Student: The target is a DUF6966 domain-containing protein from Alphaproteobacteria: MKPPNLHPDLVDFMESLTHLEKLLAQHEKGHWLKKVRRVRQIAENSDGYCVQLFLGLYGGMGSFNDLVLDAPASANDLLHRERRRAYELAQVLR

The starting binder is an antibody Fv: VH: EVQLVQSGAEVKKPGESLKISCKGSGYDFEFDPVGWVRQMPGKGLEWMGYIFTYFPEIRYSEKFKVQVTISADKSISTAYLQWSSLKASDTAMYYCAREKLTSPRTTALDVWGQGTLVTVSS VL: DIVMTQTPLSLSVTPGQPASISCRSSQSLAWSGGHNALHWYLQKPGQSPQLLIYEASKRASGVPDRFSGSGSGTDFTLKISRVEAEDVGVYYCMQNKQRLSTFGQGTKVEIK

Backbone model:
Amino acid sequence: MKPPNLHPDLVDFMESLTHLEKLLAQHEKGHWLKKVRRVRQIAENSDGYCVQLFLGLYGGMGSFNDLVLDAPASANDLLHRERRRAYELAQVLR
Amino acid sequence: EVQLVQSGAEVKKPGESLKISCKGSGYDFEFDPVGWVRQMPGKGLEWMGYIFTYFPEIRYSEKFKVQVTISADKSISTAYLQWSSLKASDTAMYYCAREKLTSPRTTALDVWGQGTLVTVSS
Amino acid sequence: DIVMTQTPLSLSVTPGQPASISCRSSQSLAWSGGHNALHWYLQKPGQSPQLLIYEASKRASGVPDRFSGSGSGTDFTLKISRVEAEDVGVYYCMQNKQRLSTFGQGTKVEIK
């Protein structure tokens, strides 16, 4: 059952964070996993700071958006889709 | 070539169980959801839910979440739709379809199975 | 949740003439960047449904350019500029906001 009174976009953002965490836990297991896991944890505490933290991952060369997993093409396609989804949801929620 | 091939037609009596299948080929099965769609005789399409085997994640339309079970065995690229106790009102054509991401927040049913006709009668 | 309402439910068209089908949602299907979570499908007699239009206005692969989609938010339209015999069937709109889908009731298109 969905939590009552949560904005649907926040629910979707948290879902995308969970999906990203799974991908990173399976294929990266390092720096980006730790950062995304932290953002998700903050989001679970209903702390709006999670949006700012997530958007902060997209700064400069070597940012989260530049990450390519050592994994099959399909896994990287899914990373791309979930990364874009989370980013666009974060923009709506800021 | 991306294909979804469904199990054959079923004729059942009320109260019997049933599990129908949908086998995907030509793509990485676990990385796109498989959706299920019901079409009652002479009626329109009704989305029932999907399974995304990678995470894993299953979602149901509210109408169907207590009526059916969606599952999969990704080792054989196969999704399933299952009833524990069929009713006459379950008589319908059941389609599976691949849910392909078209934008960051939406999917479309881009490849469809041929359908499985389920007939439940006394 | 989101209700999709199609009009008309049935349409009889002279060959070569245009056809227009309306789809209305109970909630906005728009999200960031002007994208709409609205797709159109055609089910020809005796066949599985097929994707025609995705994201309100984009044609699926192999779909002739006589099919076009427009609209945003809550109001969407599918147009066939010149109906041909192969276009007969039932047309469905479908919303897919937040990966939960709902079909409209369908519009049956026939040649008269």

How does it sit?

Tutor: Every structure and outcome here is a prediction, untested by experiment. H: and L: mark the binder's heavy and light chains, target residues have no prefix, and numbering is sequential along each chain.

The site is helical. CDR-H1 and CDR-H2 gather aromatic rings around Leu78, CDR-H3 lies along Arg81, Arg84 and Arg85, and the light chain reaches Asp12, Arg85 and Glu88. This is our first baseline.

Student: What do H:Y54W, H:L101K and H:P104L do?

Tutor: H:Tyr54 rests on Leu23 and Leu78 and hydrogen-bonds to Gln26 and His27. H:Leu101 meets Arg81, while H:Pro104 touches Arg84, Arg85 and Glu88. The variant underperforms in silico. It has no reliable pose, though lysine beside Arg81 could bring repulsion.

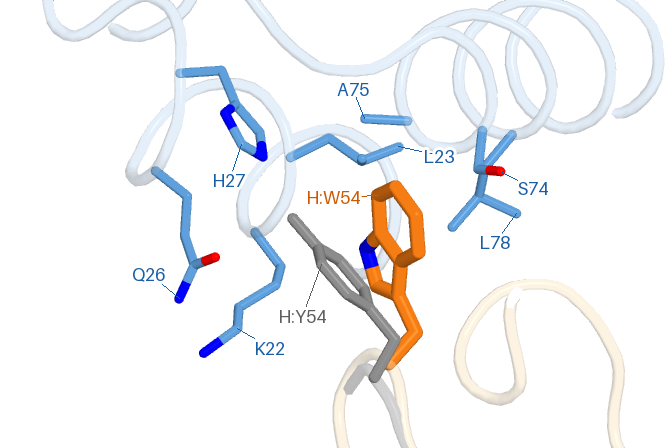
H:Y54W is overlaid on the baseline pose near Leu23, Gln26 and Leu78, with the old side chain gray, the new orange and target residues blue. Here and below, any dashes link polar atoms that lie close in one sampled model; the text goes by what most predictions agree on, which may be fewer bonds.

Student: And H:F55N with H:R59L?

Tutor: H:Phe55 lies against His19, Lys22 and Leu78, and H:Arg59 forms a salt bridge with Glu15. This pair also underperforms. Its placement is uncertain, but it plausibly sacrifices both ring packing and charge pairing.

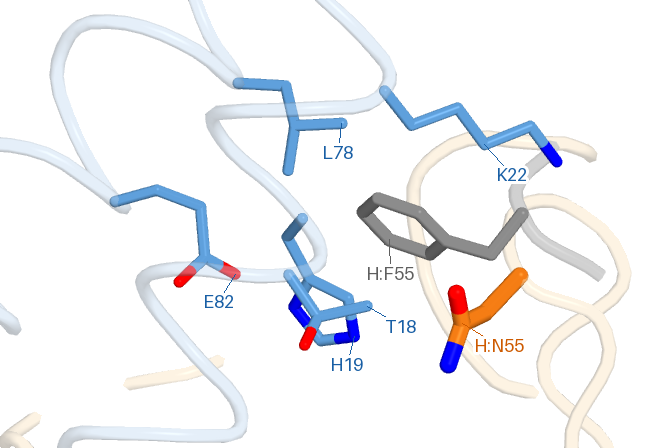
H:F55N is shown with His19, Lys22 and Leu78.

Student: What about H:Y54Q, H:R59A and L:R99Q?

Tutor: Besides the tyrosine on Leu23 and the bridge to Glu15, this replaces L:Arg99, which presses against the similarly charged Arg85. The baseline outperforms it. The new contacts are unresolved; any relief from repulsion may be outweighed by the heavy-chain losses.

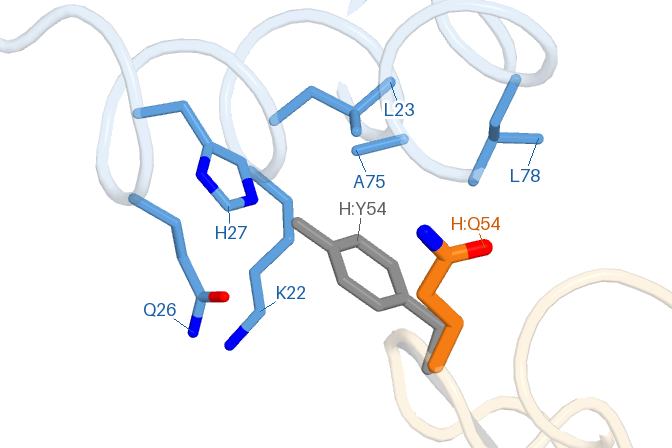
H:Y54Q is overlaid on the baseline pose beside Leu23, Gln26 and His27.

Student: How do H:Y54V, H:F55L and H:R105E fare?

Tutor: The two rings cover Leu23, His19 and Leu78, while H:Arg105 pairs with Asp9 and touches Arg85 and Leu89. The combination underperforms, with no dependable geometry. Smaller side chains may leave gaps, and glutamate could repel Asp9.

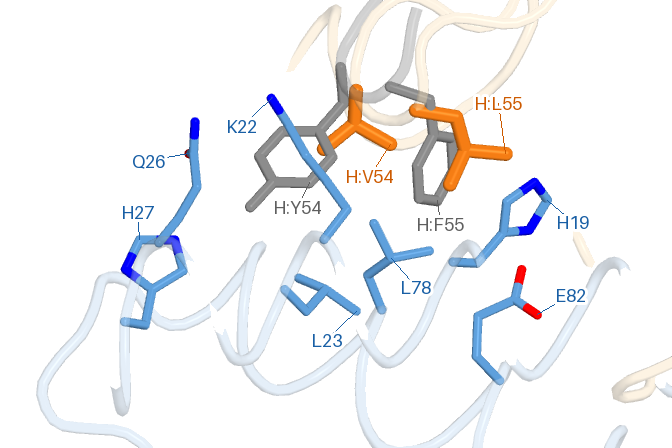
H:Y54V and H:F55L appear on the baseline pose near His19, Leu23 and Leu78.

Student: And H:R105K with L:Q98H?

Tutor: H:Arg105 bridges to Asp9, and L:Gln98 hydrogen-bonds to Asp12. Again the variant underperforms and cannot be placed reliably. Lysine keeps the charge with less reach, but the histidine could equally be responsible.

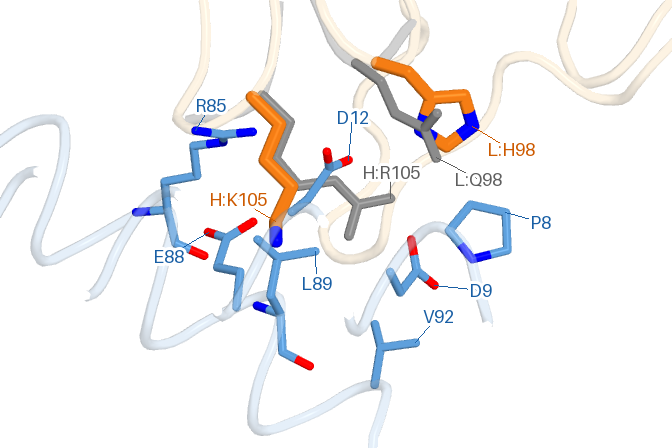
H:R105K and L:Q98H are overlaid on the baseline pose near Asp9 and Asp12.

Student: What happens with H:F52S, H:F55Y and H:P104D?

Tutor: Both phenylalanines touch Leu78, and the proline sits against Arg84, Arg85 and Glu88. In silico, this set underperforms. Without a trustworthy pose, I can only suggest that serine uncovers Leu78 or that losing proline loosens CDR-H3.

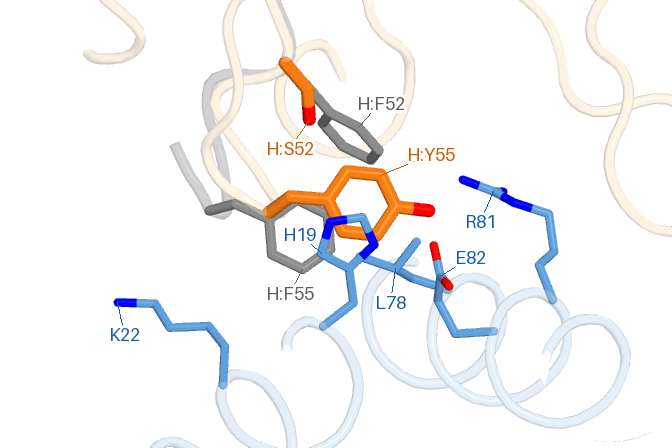
H:F55Y and H:F52S appear on the baseline pose beside His19, Lys22 and Leu78.

Student: What about H:P104H with L:S32D?

Tutor: That same proline changes alongside L:Ser32, which only grazes Glu88 and Val92. The result underperforms, so the start remains the baseline. The arrangement is unclear, although histidine might crowd the helix and aspartate might repel Glu88.

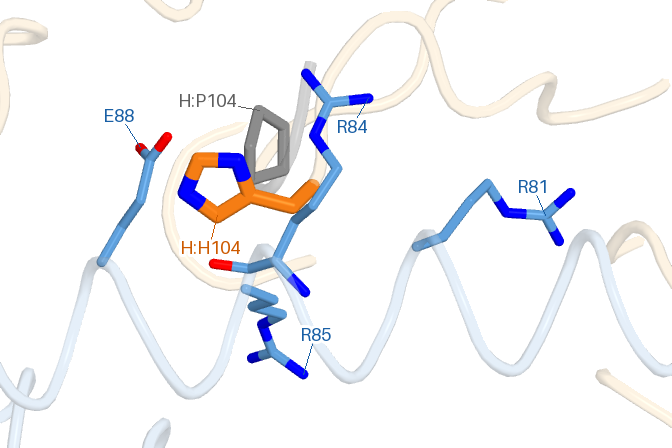
H:P104H is overlaid on the baseline pose near Arg84, Arg85 and Glu88.

Student: How about H:F31T, H:L101Y and L:R99D?

Tutor: H:Phe31 contacts Ser74, Ala75 and Leu78, H:Leu101 contacts Arg81, and L:Arg99 abuts Arg85. This variant outperforms in silico and becomes the baseline.

H:Thr31 still touches Ser74 and Leu78 and adds a backbone hydrogen bond to Arg81. H:Tyr101 lies against Arg81, where a ring may suit arginine's flat charged group. L:Asp99 bridges to Arg85 but approaches the acidic Asp12 and Glu15. Elsewhere, L:Gln98 gains Pro8, H:Asp28 leaves Ser74, and H:Tyr54 loses its Gln26 bond. Better engagement of Arg81 may explain the gain, but no substitution is isolated.

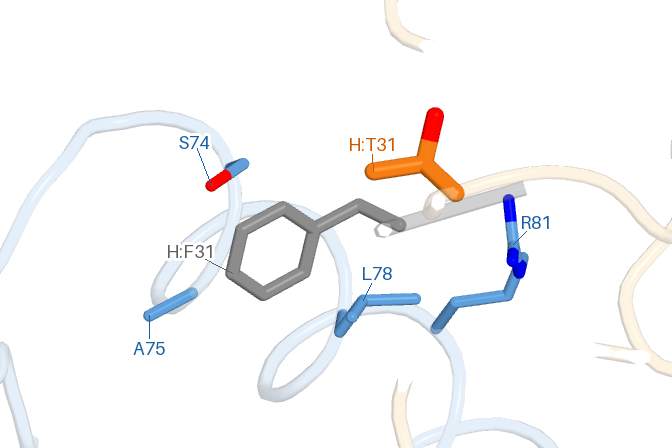
H:F31T is shown with Ser74, Ala75, Leu78 and Arg81.

Student: What do H:E57H and L:Q98Y do?

Tutor: H:Glu57 sits against Glu15, acid beside acid, and L:Gln98 touches Pro8. The variant roughly matches the baseline and is not kept. H:His57 hydrogen-bonds to Glu15 and contacts His19, while L:Tyr98 stays on Pro8. These seemingly friendlier contacts do not explain the tie.

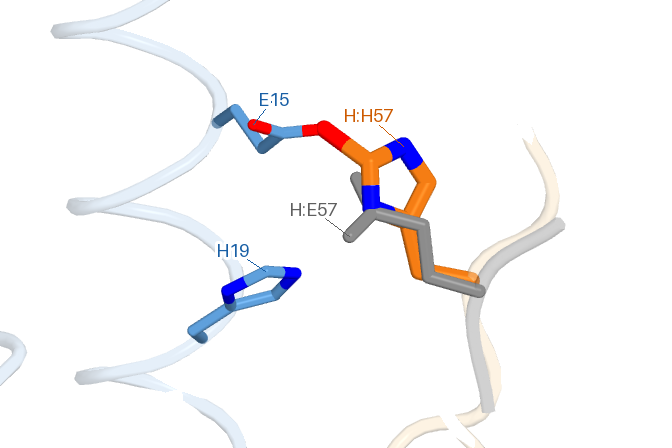
H:E57H is shown beside Glu15 and His19.

Student: And L:K97L with L:D99R?

Tutor: L:Lys97 makes no persistent target contact, and L:Asp99 pairs with Arg85 near Asp12 and Glu15. The pair outperforms the baseline, and both substitutions carry forward.

L:Leu97 likewise lacks a steady contact, the restored L:Arg99 is near Arg85 again, and L:Gln98 now leans on Asp12. Arginine may suit the surrounding acids, or leucine may help the loop indirectly; the contacts do not settle it.

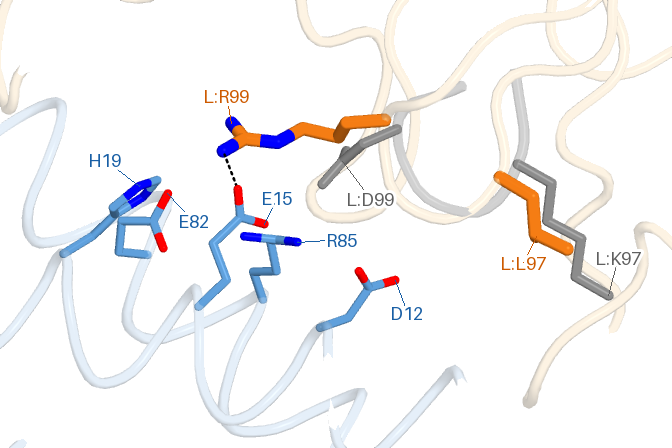
L:D99R and L:K97L are shown with Asp12, Glu15, Glu82 and Arg85.

Student: What about H:F55I with H:Y101W?

Tutor: H:Phe55 now covers His19, Lys22 and Leu23, and H:Tyr101 rests on Arg81. This variant underperforms by a wide margin and has no credible pose. Branched isoleucine may replace a flat ring poorly, or tryptophan may be too bulky.

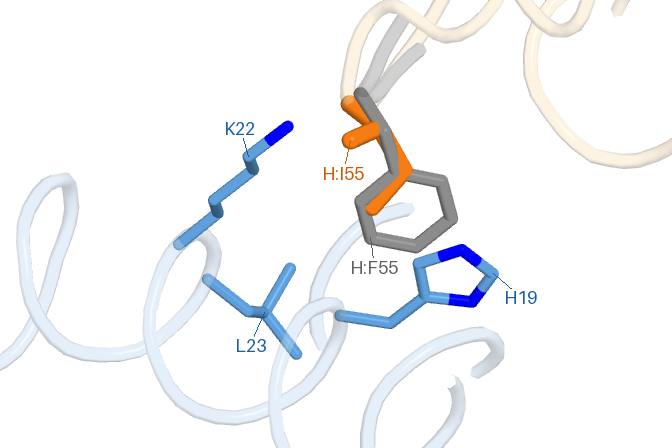
H:F55I is shown beside His19, Lys22 and Leu23.

Student: How do H:E57T and L:Q98G fare?

Tutor: H:Glu57 hydrogen-bonds to His19 but still adjoins Glu15, and L:Gln98 touches Asp12. Together the substitutions outperform in silico, giving a new baseline.

H:Thr57 keeps the His19 bond and fits against both His19 and Glu15. L:Gly98 scarcely reaches Asp12, and H:Thr31 leaves Ser74. Removing repulsion may help, yet histidine also removed that acid without a net gain. Threonine's small size or the accompanying glycine may therefore matter too.

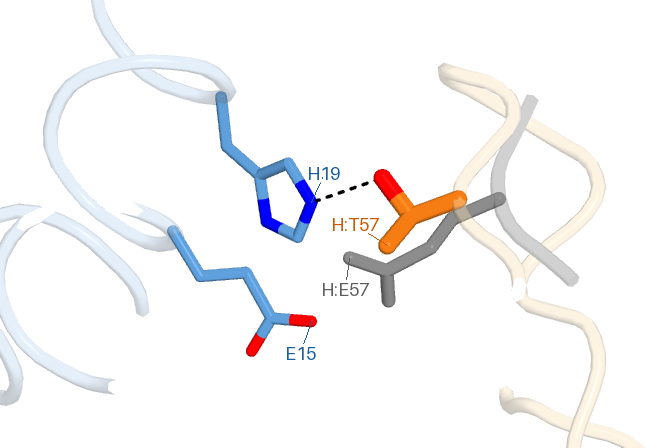
H:E57T is shown with Glu15 and His19.

Student: What happens with H:P104E and L:R99W?

Tutor: In this baseline, H:Pro104 touches Arg84, and L:Arg99 bridges to Glu15 and Glu82 while lying against Arg85. The variant underperforms. H:Glu104 contacts Arg84 and Arg85 but nears Glu88, L:Trp99 meets Val11 instead, and H:Thr57 loses Glu15. The lost salt bridges and new acid repulsion are both plausible costs.

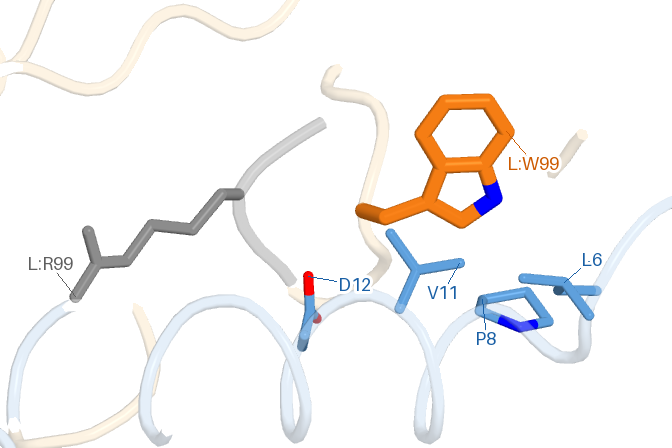
L:R99W is shown near Val11 and Asp12, with the baseline overlaid on the variant's pose.

Student: And L:S32R with L:G98N?

Tutor: L:Ser32 now hydrogen-bonds to Glu88, and L:Gly98 just brushes Asp12. The outcome is about level, so the baseline stays. L:Arg32 bridges to Glu88 and touches Gln91, while L:Asn98 hydrogen-bonds to Asp12. Repulsion between L:Arg32 and nearby Arg84 may offset these additions.

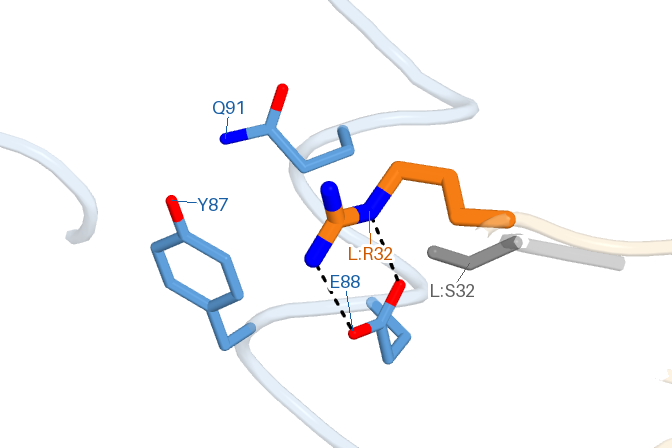
L:S32R is shown with Tyr87, Glu88 and Gln91.

Student: What about H:D32S with H:Y54F?

Tutor: H:Asp32 forms a salt bridge with Arg81, and H:Tyr54 covers Leu23 and Leu78. This pair underperforms severely in silico. H:Ser32 has no lasting contact, whereas H:Phe54 retains both leucines and adds Ala75. H:Thr57 also loses Glu15, and H:Arg105 loses Glu88. The broken Arg81 bridge seems the likelier cause, though tyrosine's missing hydroxyl may contribute.

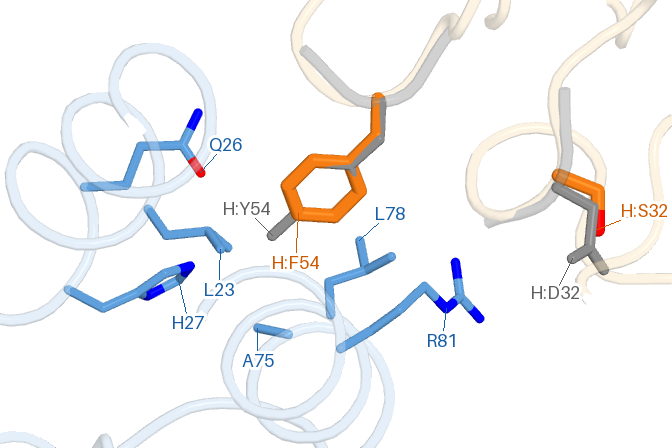
H:Y54F and H:D32S are shown with Leu23, Ala75, Leu78 and Arg81.

Student: Which design is best overall?

Tutor: It carries H:F31T, H:E57T, H:L101Y, L:K97L and L:Q98G, with L:Arg99 as at the start. It far outperforms the starting design in silico, with a confidently predicted interface.

Its sequence is: VH: EVQLVQSGAEVKKPGESLKISCKGSGYDFETDPVGWVRQMPGKGLEWMGYIFTYFPTIRYSEKFKVQVTISADKSISTAYLQWSSLKASDTAMYYCAREKYTSPRTTALDVWGQGTLVTVSS VL: DIVMTQTPLSLSVTPGQPASISCRSSQSLAWSGGHNALHWYLQKPGQSPQLLIYEASKRASGVPDRFSGSGSGTDFTLKISRVEAEDVGVYYCMQNLGRLSTFGQGTKVEIK

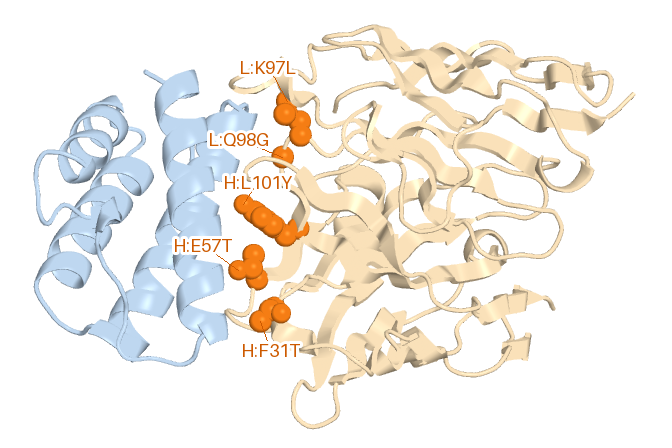
The whole final complex shows the target in pale blue, the binder in pale orange and side chains differing from the start as orange spheres.

Student: So what does this target want from a binder?

Tutor: The predictions favor aromatic rings at H:Phe52, H:Tyr54 and H:Phe55 over the patch formed by His19, Lys22, Leu23 and Leu78. They favor surrounding Arg81 with an acid at H:Asp32, a ring at H:Tyr101 and a backbone bond from H:Thr31. Arginines answer the target's acids: H:Arg59 for Asp12 and Glu15, H:Arg105 for Asp9, and L:Arg99 for Glu15 and Glu82. Small, neutral H:Thr57 suits His19 and Glu15, H:Pro104 fits against Arg84, and L:Trp31 and L:Ser32 meet Glu88.

They disfavor shrinking the CDR-H2 rings, replacing the proline, removing those salt bridges or adding acids near Glu88. Extra contacts alone do not ensure better predicted binding. Because the substitutions come in groups, each single-position preference remains an inference.